Client: What is the target, and where does the binder sit on it?

Consultant: It is the regulatory protein RecX from Pasteurellaceae, possibly just one domain of it. The binder, a nanobody, lies across two stretches of helix and loop. Everything I say about binding comes from computed structures, with nothing measured.

Client: These are the sequences, each numbered sequentially, with no antibody scheme.

Target: MGFLDGLGKLAGAAMNEIKEAGERSKVYKQEMLDKSDYELARIFKRDNSLSPIRAGAALQELKSRGYNQDEIKEMVRNA

Starting nanobody: QVQLQESGGGLVQPGGSLRLSCAASGTIFRLHTVGWYRQAPGKERELVASITSGGRINYAESVEGRFTISRDNVKNTLYLQMNSLKPEDTAMYYCRDTTTGSWGQGTQVTVSS

Structure prediction before any mutation:
Amino acid sequence: MGFLDGLGKLAGAAMNEIKEAGERSKVYKQEMLDKSDYELARIFKRDNSLSPIRAGAALQELKSRGYNQDEIKEMVRNA
Amino acid sequence: QVQLQESGGGLVQPGGSLRLSCAASGTIFRLHTVGWYRQAPGKERELVASITSGGRINYAESVEGRFTISRDNVKNTLYLQMNSLKPEDTAMYYCRDTTTGSWGQGTQVTVSS
């Protein structure tokens, strides 16, 4: 009895954390749309270890603009 | 400073076609990634298509197969050929130099019967 109820509570808590992460990701996605390629590369370089979700959004935006991984690596190196 | 000027928008029936142009000046166009974005009323601006200086192209899933982006590095002009237009393509369409972040003023595309 308590085991099944405990599973329901854990599933609910995990869903709330996923929802909150999804909301942060949407905010970052909107932020990145307005950034130049130069700014996106700089964001990724500076935030990769400090804010992985924000850095990931910058990377995804560069990919959506048509850049492949080698081009992104070069842009980040030069940022 | 980058200047981008769109043209070619208008009113068209569903199933119709339009060709957008974007004249660029004040930039080294051939070295930059350029693209088309759109914004429908009440919605967020979204990438429609982009083309890098090396010619690599990406399309939004909703337009792939119907829209074709191209560039003319001699004329410094970006194009978007839009075929099989649907009412959901109705939006203000913006040319953008994504390398520098500069935007054009936009051209309206309206697809309605």
């Amino acid at each position: 009895m308590g085991f099944l109820d405990g599973l329901g509570k854990l599933a609910g808590a995990a869903m709330n954390e996923i929802k909150e992460a999804g909301e942060r990701s949407k905010v970052y996605k909107q932020e990145m749309l307005d950034k130049s390629d130069y700014e996106l590369a700089r964001i990724f370089k500076r935030d990769n270890s400090l804010s992985p979700i924000r850095a990931g959004a910058a990377l995804q935006e560069l990919k959506s603009r048509g850049y492949n991984q080698d081009e992104i690596k070069e842009m980040v190196r030069n940022a | 400073q980058v200047q981008l000027q769109e043209s070619g928008g208008g009113l068209v029936q569903p199933g119709g076609s339009l060709r957008l142009s974007c004249a660029a000046s004040g930039t080294i166009f051939r070295l930059h990634t350029v693209g088309w974005y759109r914004q429908a009323p009440g919605k967020e601006r979204e990438l429609v298509a982009s083309i890098t200086s090396g010619g690599r192209i990406n399309y939004a899933e909703s337009v792939e197969g119907r829209f074709t982006i191209s560039r003319d590095n001699v004329k410094n002009t970006l194009y978007l050929q839009m075929n099989s237009l649907k009412p959901e393509d109705t939006a203000m369409y913006y040319c953008r130099d994504t390398t520098t972040g500069s935007w054009g003023q936009g051209t309206q595309v309206t697809v309605s019967s």

Which residues meet at the start?

Consultant: The binder's CDR3 faces the target stretch from Leu33 to Tyr38, while CDR2 follows the one from Ser64 to Glu71. Thr33 in CDR1 reaches the target's Tyr67, and several framework residues add packing.

Client: What does the binder variant S50R/G101D do?

Consultant: It is predicted to be very harmful, leaving no reliable binding pose. Ser50 in CDR2 hydrogen-bonds to the backbone of target Arg65, while Gly101 in CDR3 only grazes target Ser36. Arginine may be too bulky and positive beside Arg65, though either mutation could be responsible.

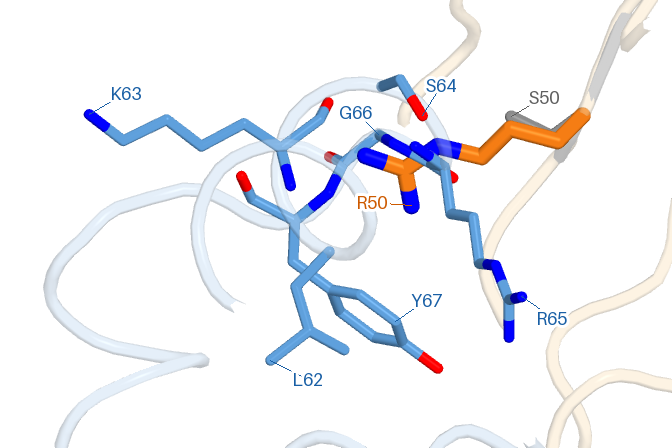
S50R laid onto the earlier pose near target Ser64, Arg65 and Gly66, with the old side chain gray, the new one orange and target residues blue. Each close-up shows one of several predicted models, with close polar atoms joined by dashes; some don't hold up in repeat predictions, and the text doesn't count them.

Client: And T33I/S50N?

Consultant: This pair is also predicted to be very harmful, and the model cannot place the binder with confidence. The binder's Thr33 hydrogen-bonds to and rests against target Tyr67. Isoleucine lacks the hydroxyl for that bond, a plausible cost, although Ser50 changes too.

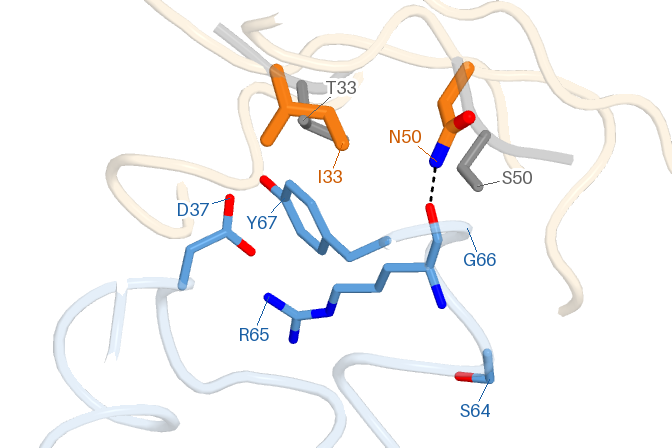
T33I and S50N beside target Arg65, Gly66 and Tyr67.

Client: What about T99V/G101I, both in CDR3?

Consultant: They are predicted to be severely harmful, with no dependable pose. Thr99 bonds to target Asp37 through both backbone and side chain, and leans on target Tyr38. Valine keeps the shape but drops the hydroxyl, while isoleucine may restrict the loop at position 101.

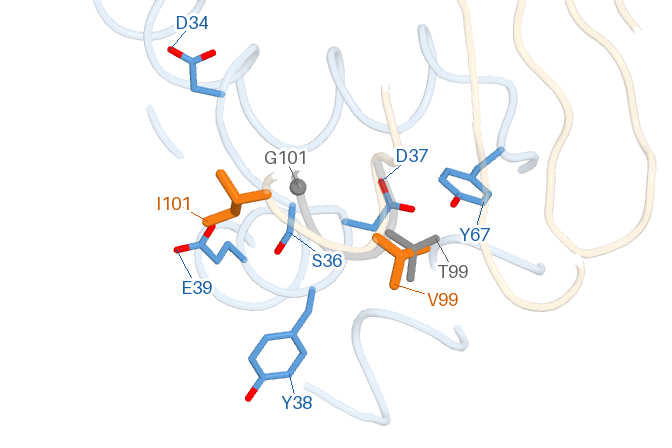
T99V and G101I near target Ser36, Asp37 and Tyr38.

Client: How does S50Y/T99I fare?

Consultant: The prediction is again very harmful, and no convincing complex forms. Tyrosine may crowd target Arg65, and the isoleucine side chain cannot hydrogen-bond to target Asp37.

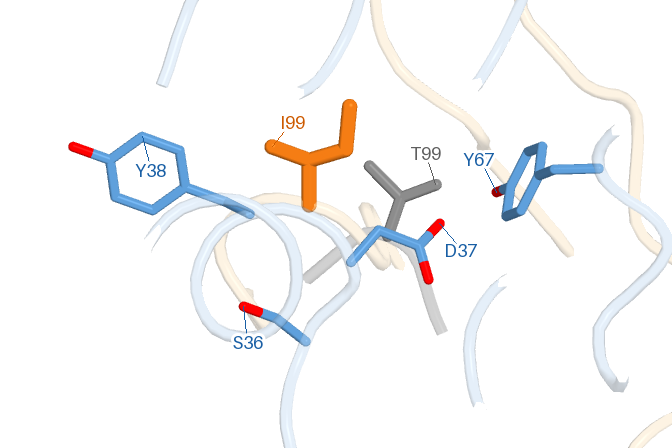
T99I beside target Asp37 and Tyr38.

Client: What happens with N58D/T100I?

Consultant: It is predicted to be harmless, about level with the start. Asn58 in CDR2 bonds to the backbone of target Ser64, whereas Asp58 rests on target Gly66 instead. Position 100 just brushes target Ser36 either way. Some framework packing disappears and binder Thr98 gains a bond to target Tyr67, so gains and losses may cancel. The starting design remains the best so far.

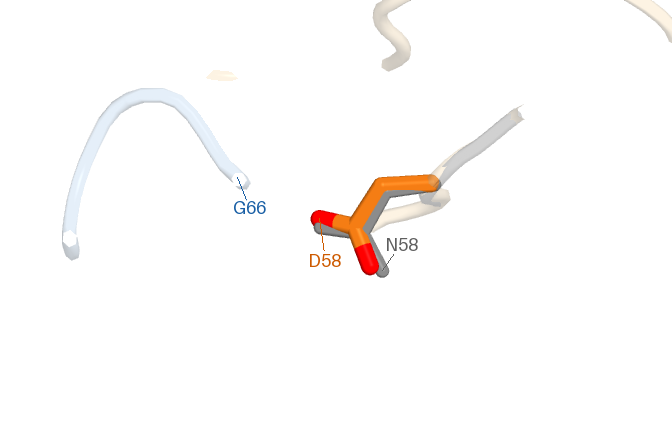
N58D near target Gly66, with the old binder laid onto the new pose.

Client: And G54R/I57K in CDR2?

Consultant: These too are predicted to be harmless, making little difference, and are not kept. Neither original residue contacts the target steadily. Arg54 adds a salt bridge to target Glu71, while Lys57 finds no partner. Binder Arg56 already pairs with Glu71, so a second positive charge may add little.

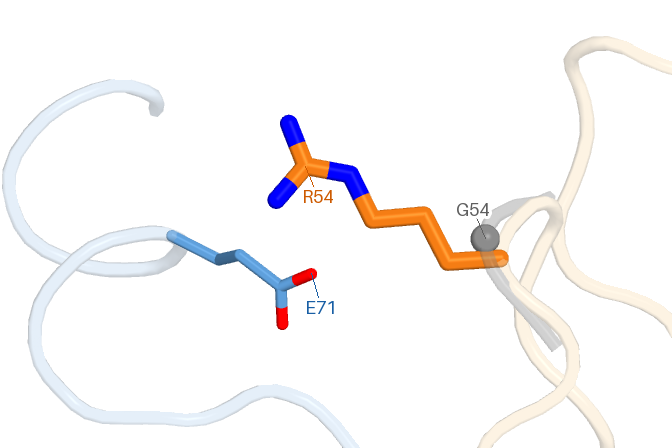
G54R beside target Glu71.

Client: What does T99F/G101N give?

Consultant: It is predicted to be highly harmful, with the binder's position left uncertain. Phenylalanine could in principle stack on target Tyr38, but it gives up the hydroxyl that bonds to target Asp37. Asn101 may share the blame.

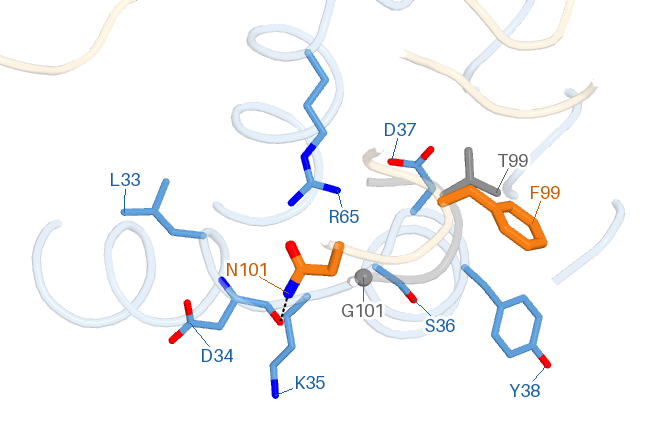
T99F and G101N near target Ser36, Asp37 and Tyr38.

Client: And T98G/T99D?

Consultant: Very harmful is the prediction, again without a trustworthy pose. In CDR3, Thr98 bonds to target Asp37 through backbone and side chain and lies against target Arg65. Glycine removes that side chain, and aspartate at 99 probably repels Asp37.

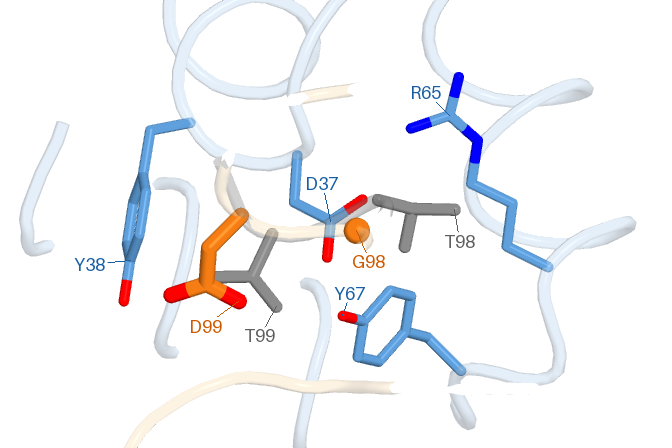
T98G and T99D around target Asp37, Tyr38 and Arg65.

Client: How about S50T/R96L?

Consultant: This variant is predicted to be harmful, though less drastically. Thr50 keeps the bond to target Arg65 and adds one to the backbone of target Ser64. Arg96 in CDR3 bonds to the backbone of target Leu33 and Asp34, whereas leucine only skims the surface. Binder Thr99 also loses a bond to Asp37 and its packing on Tyr38, despite new framework contacts elsewhere. I infer that Arg96 anchors the loop, even with the like charge of Arg65 nearby.

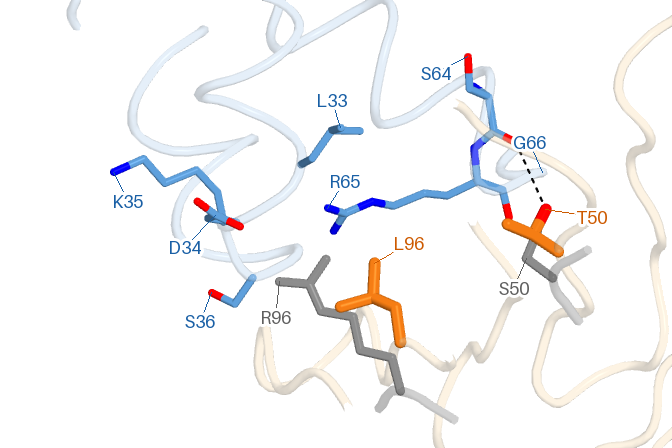
S50T and R96L with target Leu33, Asp34, Ser64 and Arg65.

Client: What comes of S50N/R56T?

Consultant: It is predicted to be plainly harmful. Asn50 preserves serine's contacts with target Arg65. In CDR2, Arg56 bonds to the backbone of target Gly66, lies along Asn68 and forms a salt bridge with Glu71, but the short, neutral threonine hardly reaches Gly66. That loss is the likelier cause. Since Asn50 can fit here, suspicion in the earlier T33I/S50N variant shifts toward T33I.

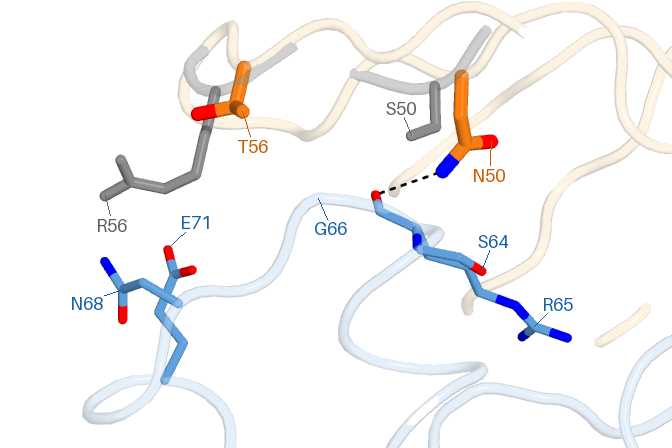
S50N and R56T near target Arg65, Gly66, Asn68 and Glu71.

Client: And T98S/G101L?

Consultant: The pair is predicted to be very harmful. Ser98 still touches target Arg65 but loses threonine's bonds to Asp37. Leu101 gains packing on target Asp34 and Lys35, while binder Arg96 lets go of Asp34 and Thr99 loses a bond to Asp37. Either mutation might be shifting CDR3 out of place.

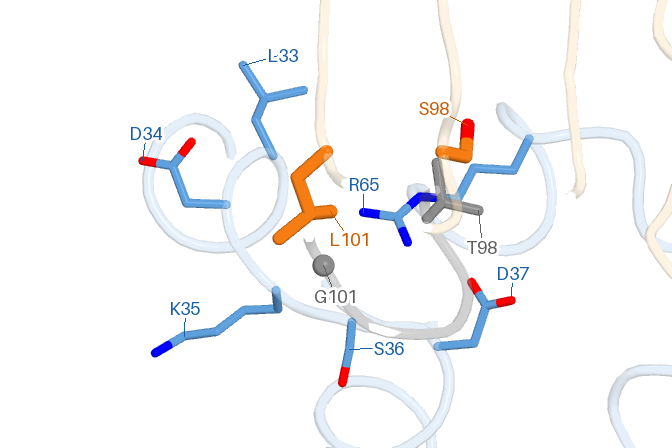
T98S and G101L with target Asp34, Lys35, Asp37 and Arg65.

Client: What about R56E/T98Y?

Consultant: It is predicted to be severely harmful, and no credible pose remains. Glutamate would repel target Glu71 where arginine attracts it, and tyrosine is probably too large for threonine's place by target Asp37 and Arg65.

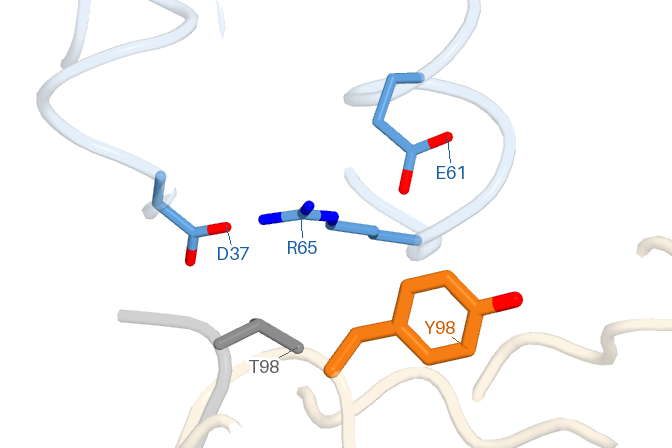
T98Y near target Asp37, Glu61 and Arg65.

Client: How does V34M/N58K do?

Consultant: It is predicted to be helpful and becomes the best design so far. Position 34 in the binder's CDR1 has no steady target contact before or after. Lys58 trades asparagine's bond to target Ser64 for packing on Gly66, and binder Leu47 leaves Ser64. Asp58 makes the same trade without benefit, so these contacts do not explain the gain, and either mutation may contribute.

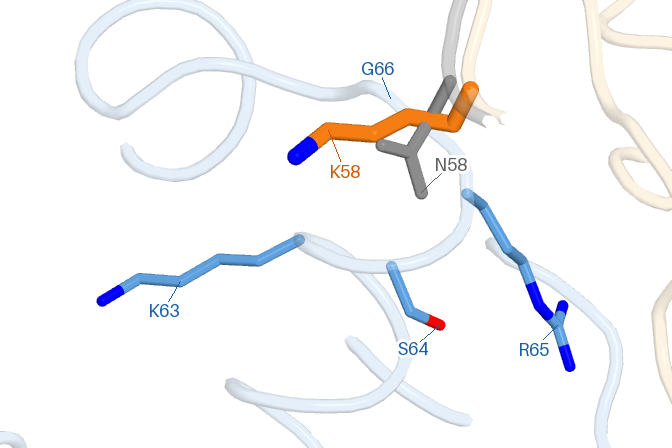
N58K beside target Lys63, Ser64 and Gly66.

Client: What does T52V/G54V do on that background?

Consultant: This CDR2 pair is predicted to be helpful, and the new best design so far carries it along with V34M/N58K. Val52 sits on target Gly66 and Tyr67 just as threonine does. Threonine makes no hydrogen bond to the target there, so a nonpolar group may suit that surface better. Val54 adds only a faint touch on target Glu71, and the two effects cannot be separated.

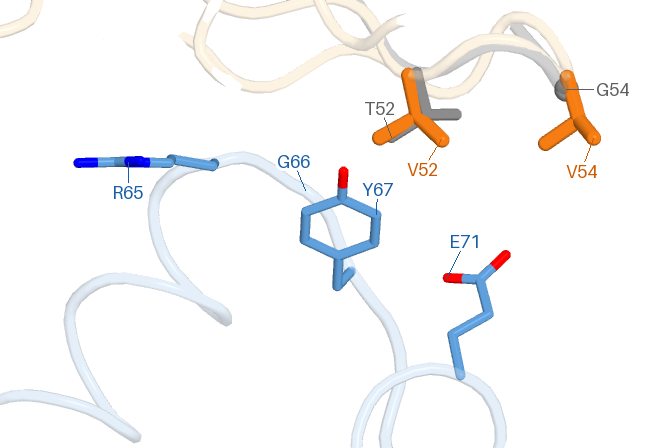
T52V and G54V near target Gly66, Tyr67 and Glu71.

Client: And S50E/T100H?

Consultant: The variant is predicted to be very harmful, with no settled pose. Glutamate might seem a match for target Arg65, but Ser50 bonds to that residue's backbone, where a long, charged side chain probably fits poorly. Position 100 has little contact to lose, though histidine there cannot be cleared.

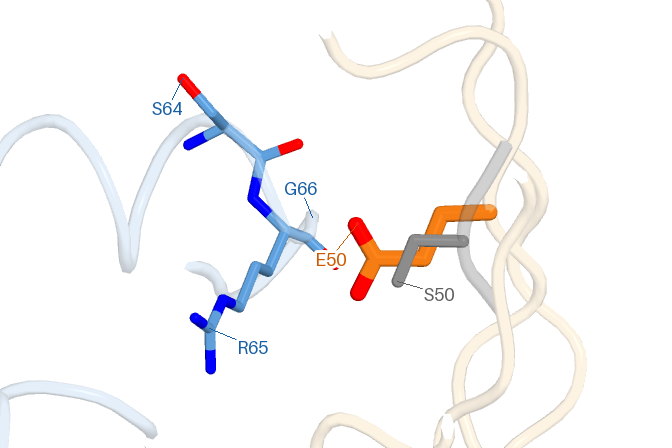
S50E beside target Ser64, Arg65 and Gly66.

Client: What about R56M/T98S?

Consultant: Together they are predicted to be highly harmful, and the binder finds no reliable placement. Methionine is long but cannot replace arginine's bonds to target Gly66 and Glu71. Serine lacks threonine's methyl group, which may steady the hydroxyl against target Asp37.

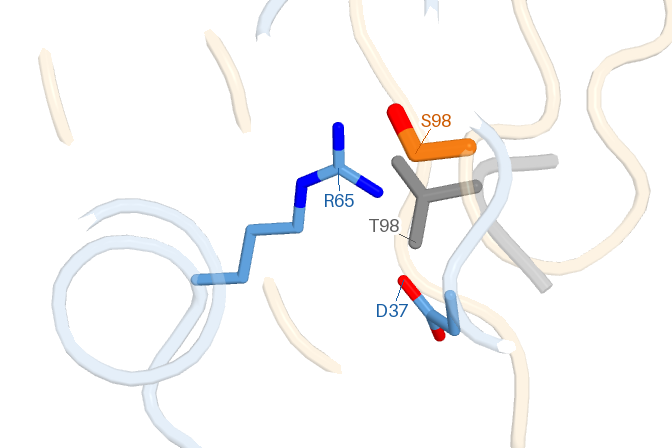
T98S with target Asp37 and Arg65.

Client: How does F29L/I57K turn out?

Consultant: It is predicted to be helpful and joins the best design so far. Neither position 29 in CDR1 nor 57 in CDR2 contacts the target steadily, before or after. Binder Lys58 gains a bond to the backbone of target Lys63, while Arg56 loses its packing on target Asn68. The effect is probably indirect, perhaps through loop shape. I57K brings no gain alongside G54R, but the different background prevents crediting F29L alone.

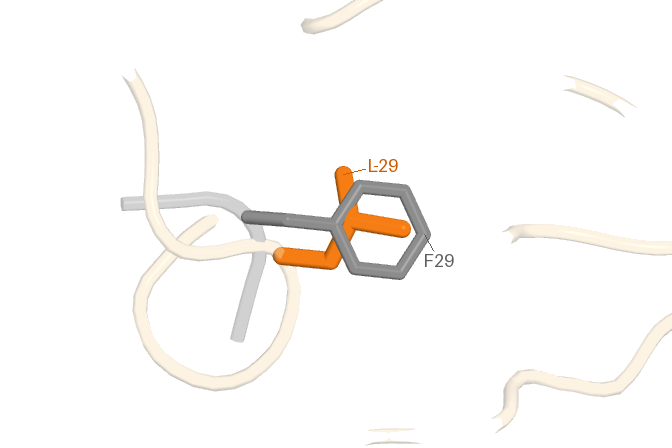
F29L, with no target residue close enough to be drawn.

Client: And T98S/G101F?

Consultant: This is predicted to be very harmful, with no well-defined complex. Serine may again loosen the hold on target Asp37, and phenylalanine puts a large ring where glycine scarcely meets target Ser36.

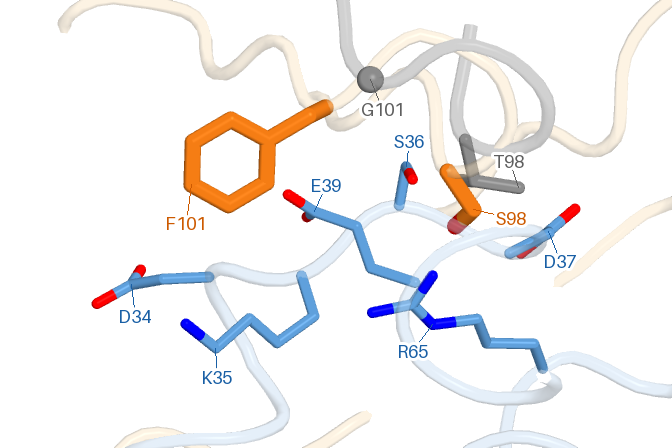
T98S and G101F near target Ser36, Asp37 and Arg65.

Client: Which design is best overall?

Consultant: The one carrying F29L/V34M/T52V/G54V/I57K/N58K. It is predicted to bind far better than the start, with a confidently modelled interface.

Its sequence is: QVQLQESGGGLVQPGGSLRLSCAASGTILRLHTMGWYRQAPGKERELVASIVSVGRKKYAESVEGRFTISRDNVKNTLYLQMNSLKPEDTAMYYCRDTTTGSWGQGTQVTVSS

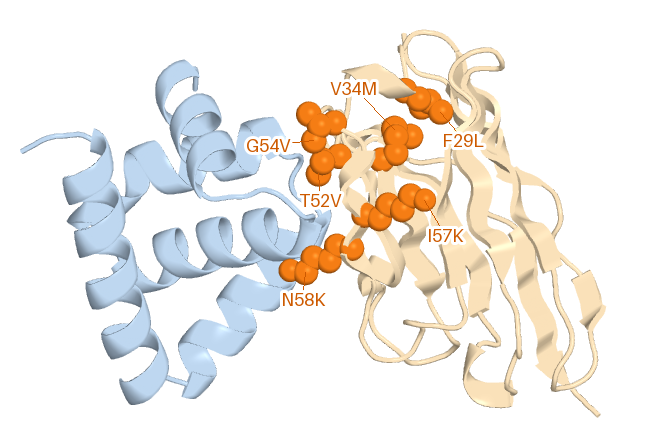
The final complex, with the target pale blue, the binder pale orange and side chains that differ from the start as orange spheres.

Client: So what does this target want from a binder?

Consultant: The predictions favor polar anchors on both stretches, although paired mutations make each assignment an inference. In CDR3, they favor threonines at 98 and 99 to bond with target Asp37, and Arg96 to reach the target backbone from Leu33 to Lys35. On the other stretch, they favor a small polar residue at 50 against target Arg65, Thr33 for target Tyr67, and the long, positive Arg56 for target Gly66 and Glu71.

The modelled gains come around those anchors, in designs with valine at 52 over target Gly66 and Tyr67, lysine at 58 near the target's Lys63 backbone, and changes with little direct contact. The predictions disfavor bulky or charged residues at 50 and replacing either arginine or any of the anchoring threonines. Gly101 is also safest left alone, though it only ever changes together with an anchor.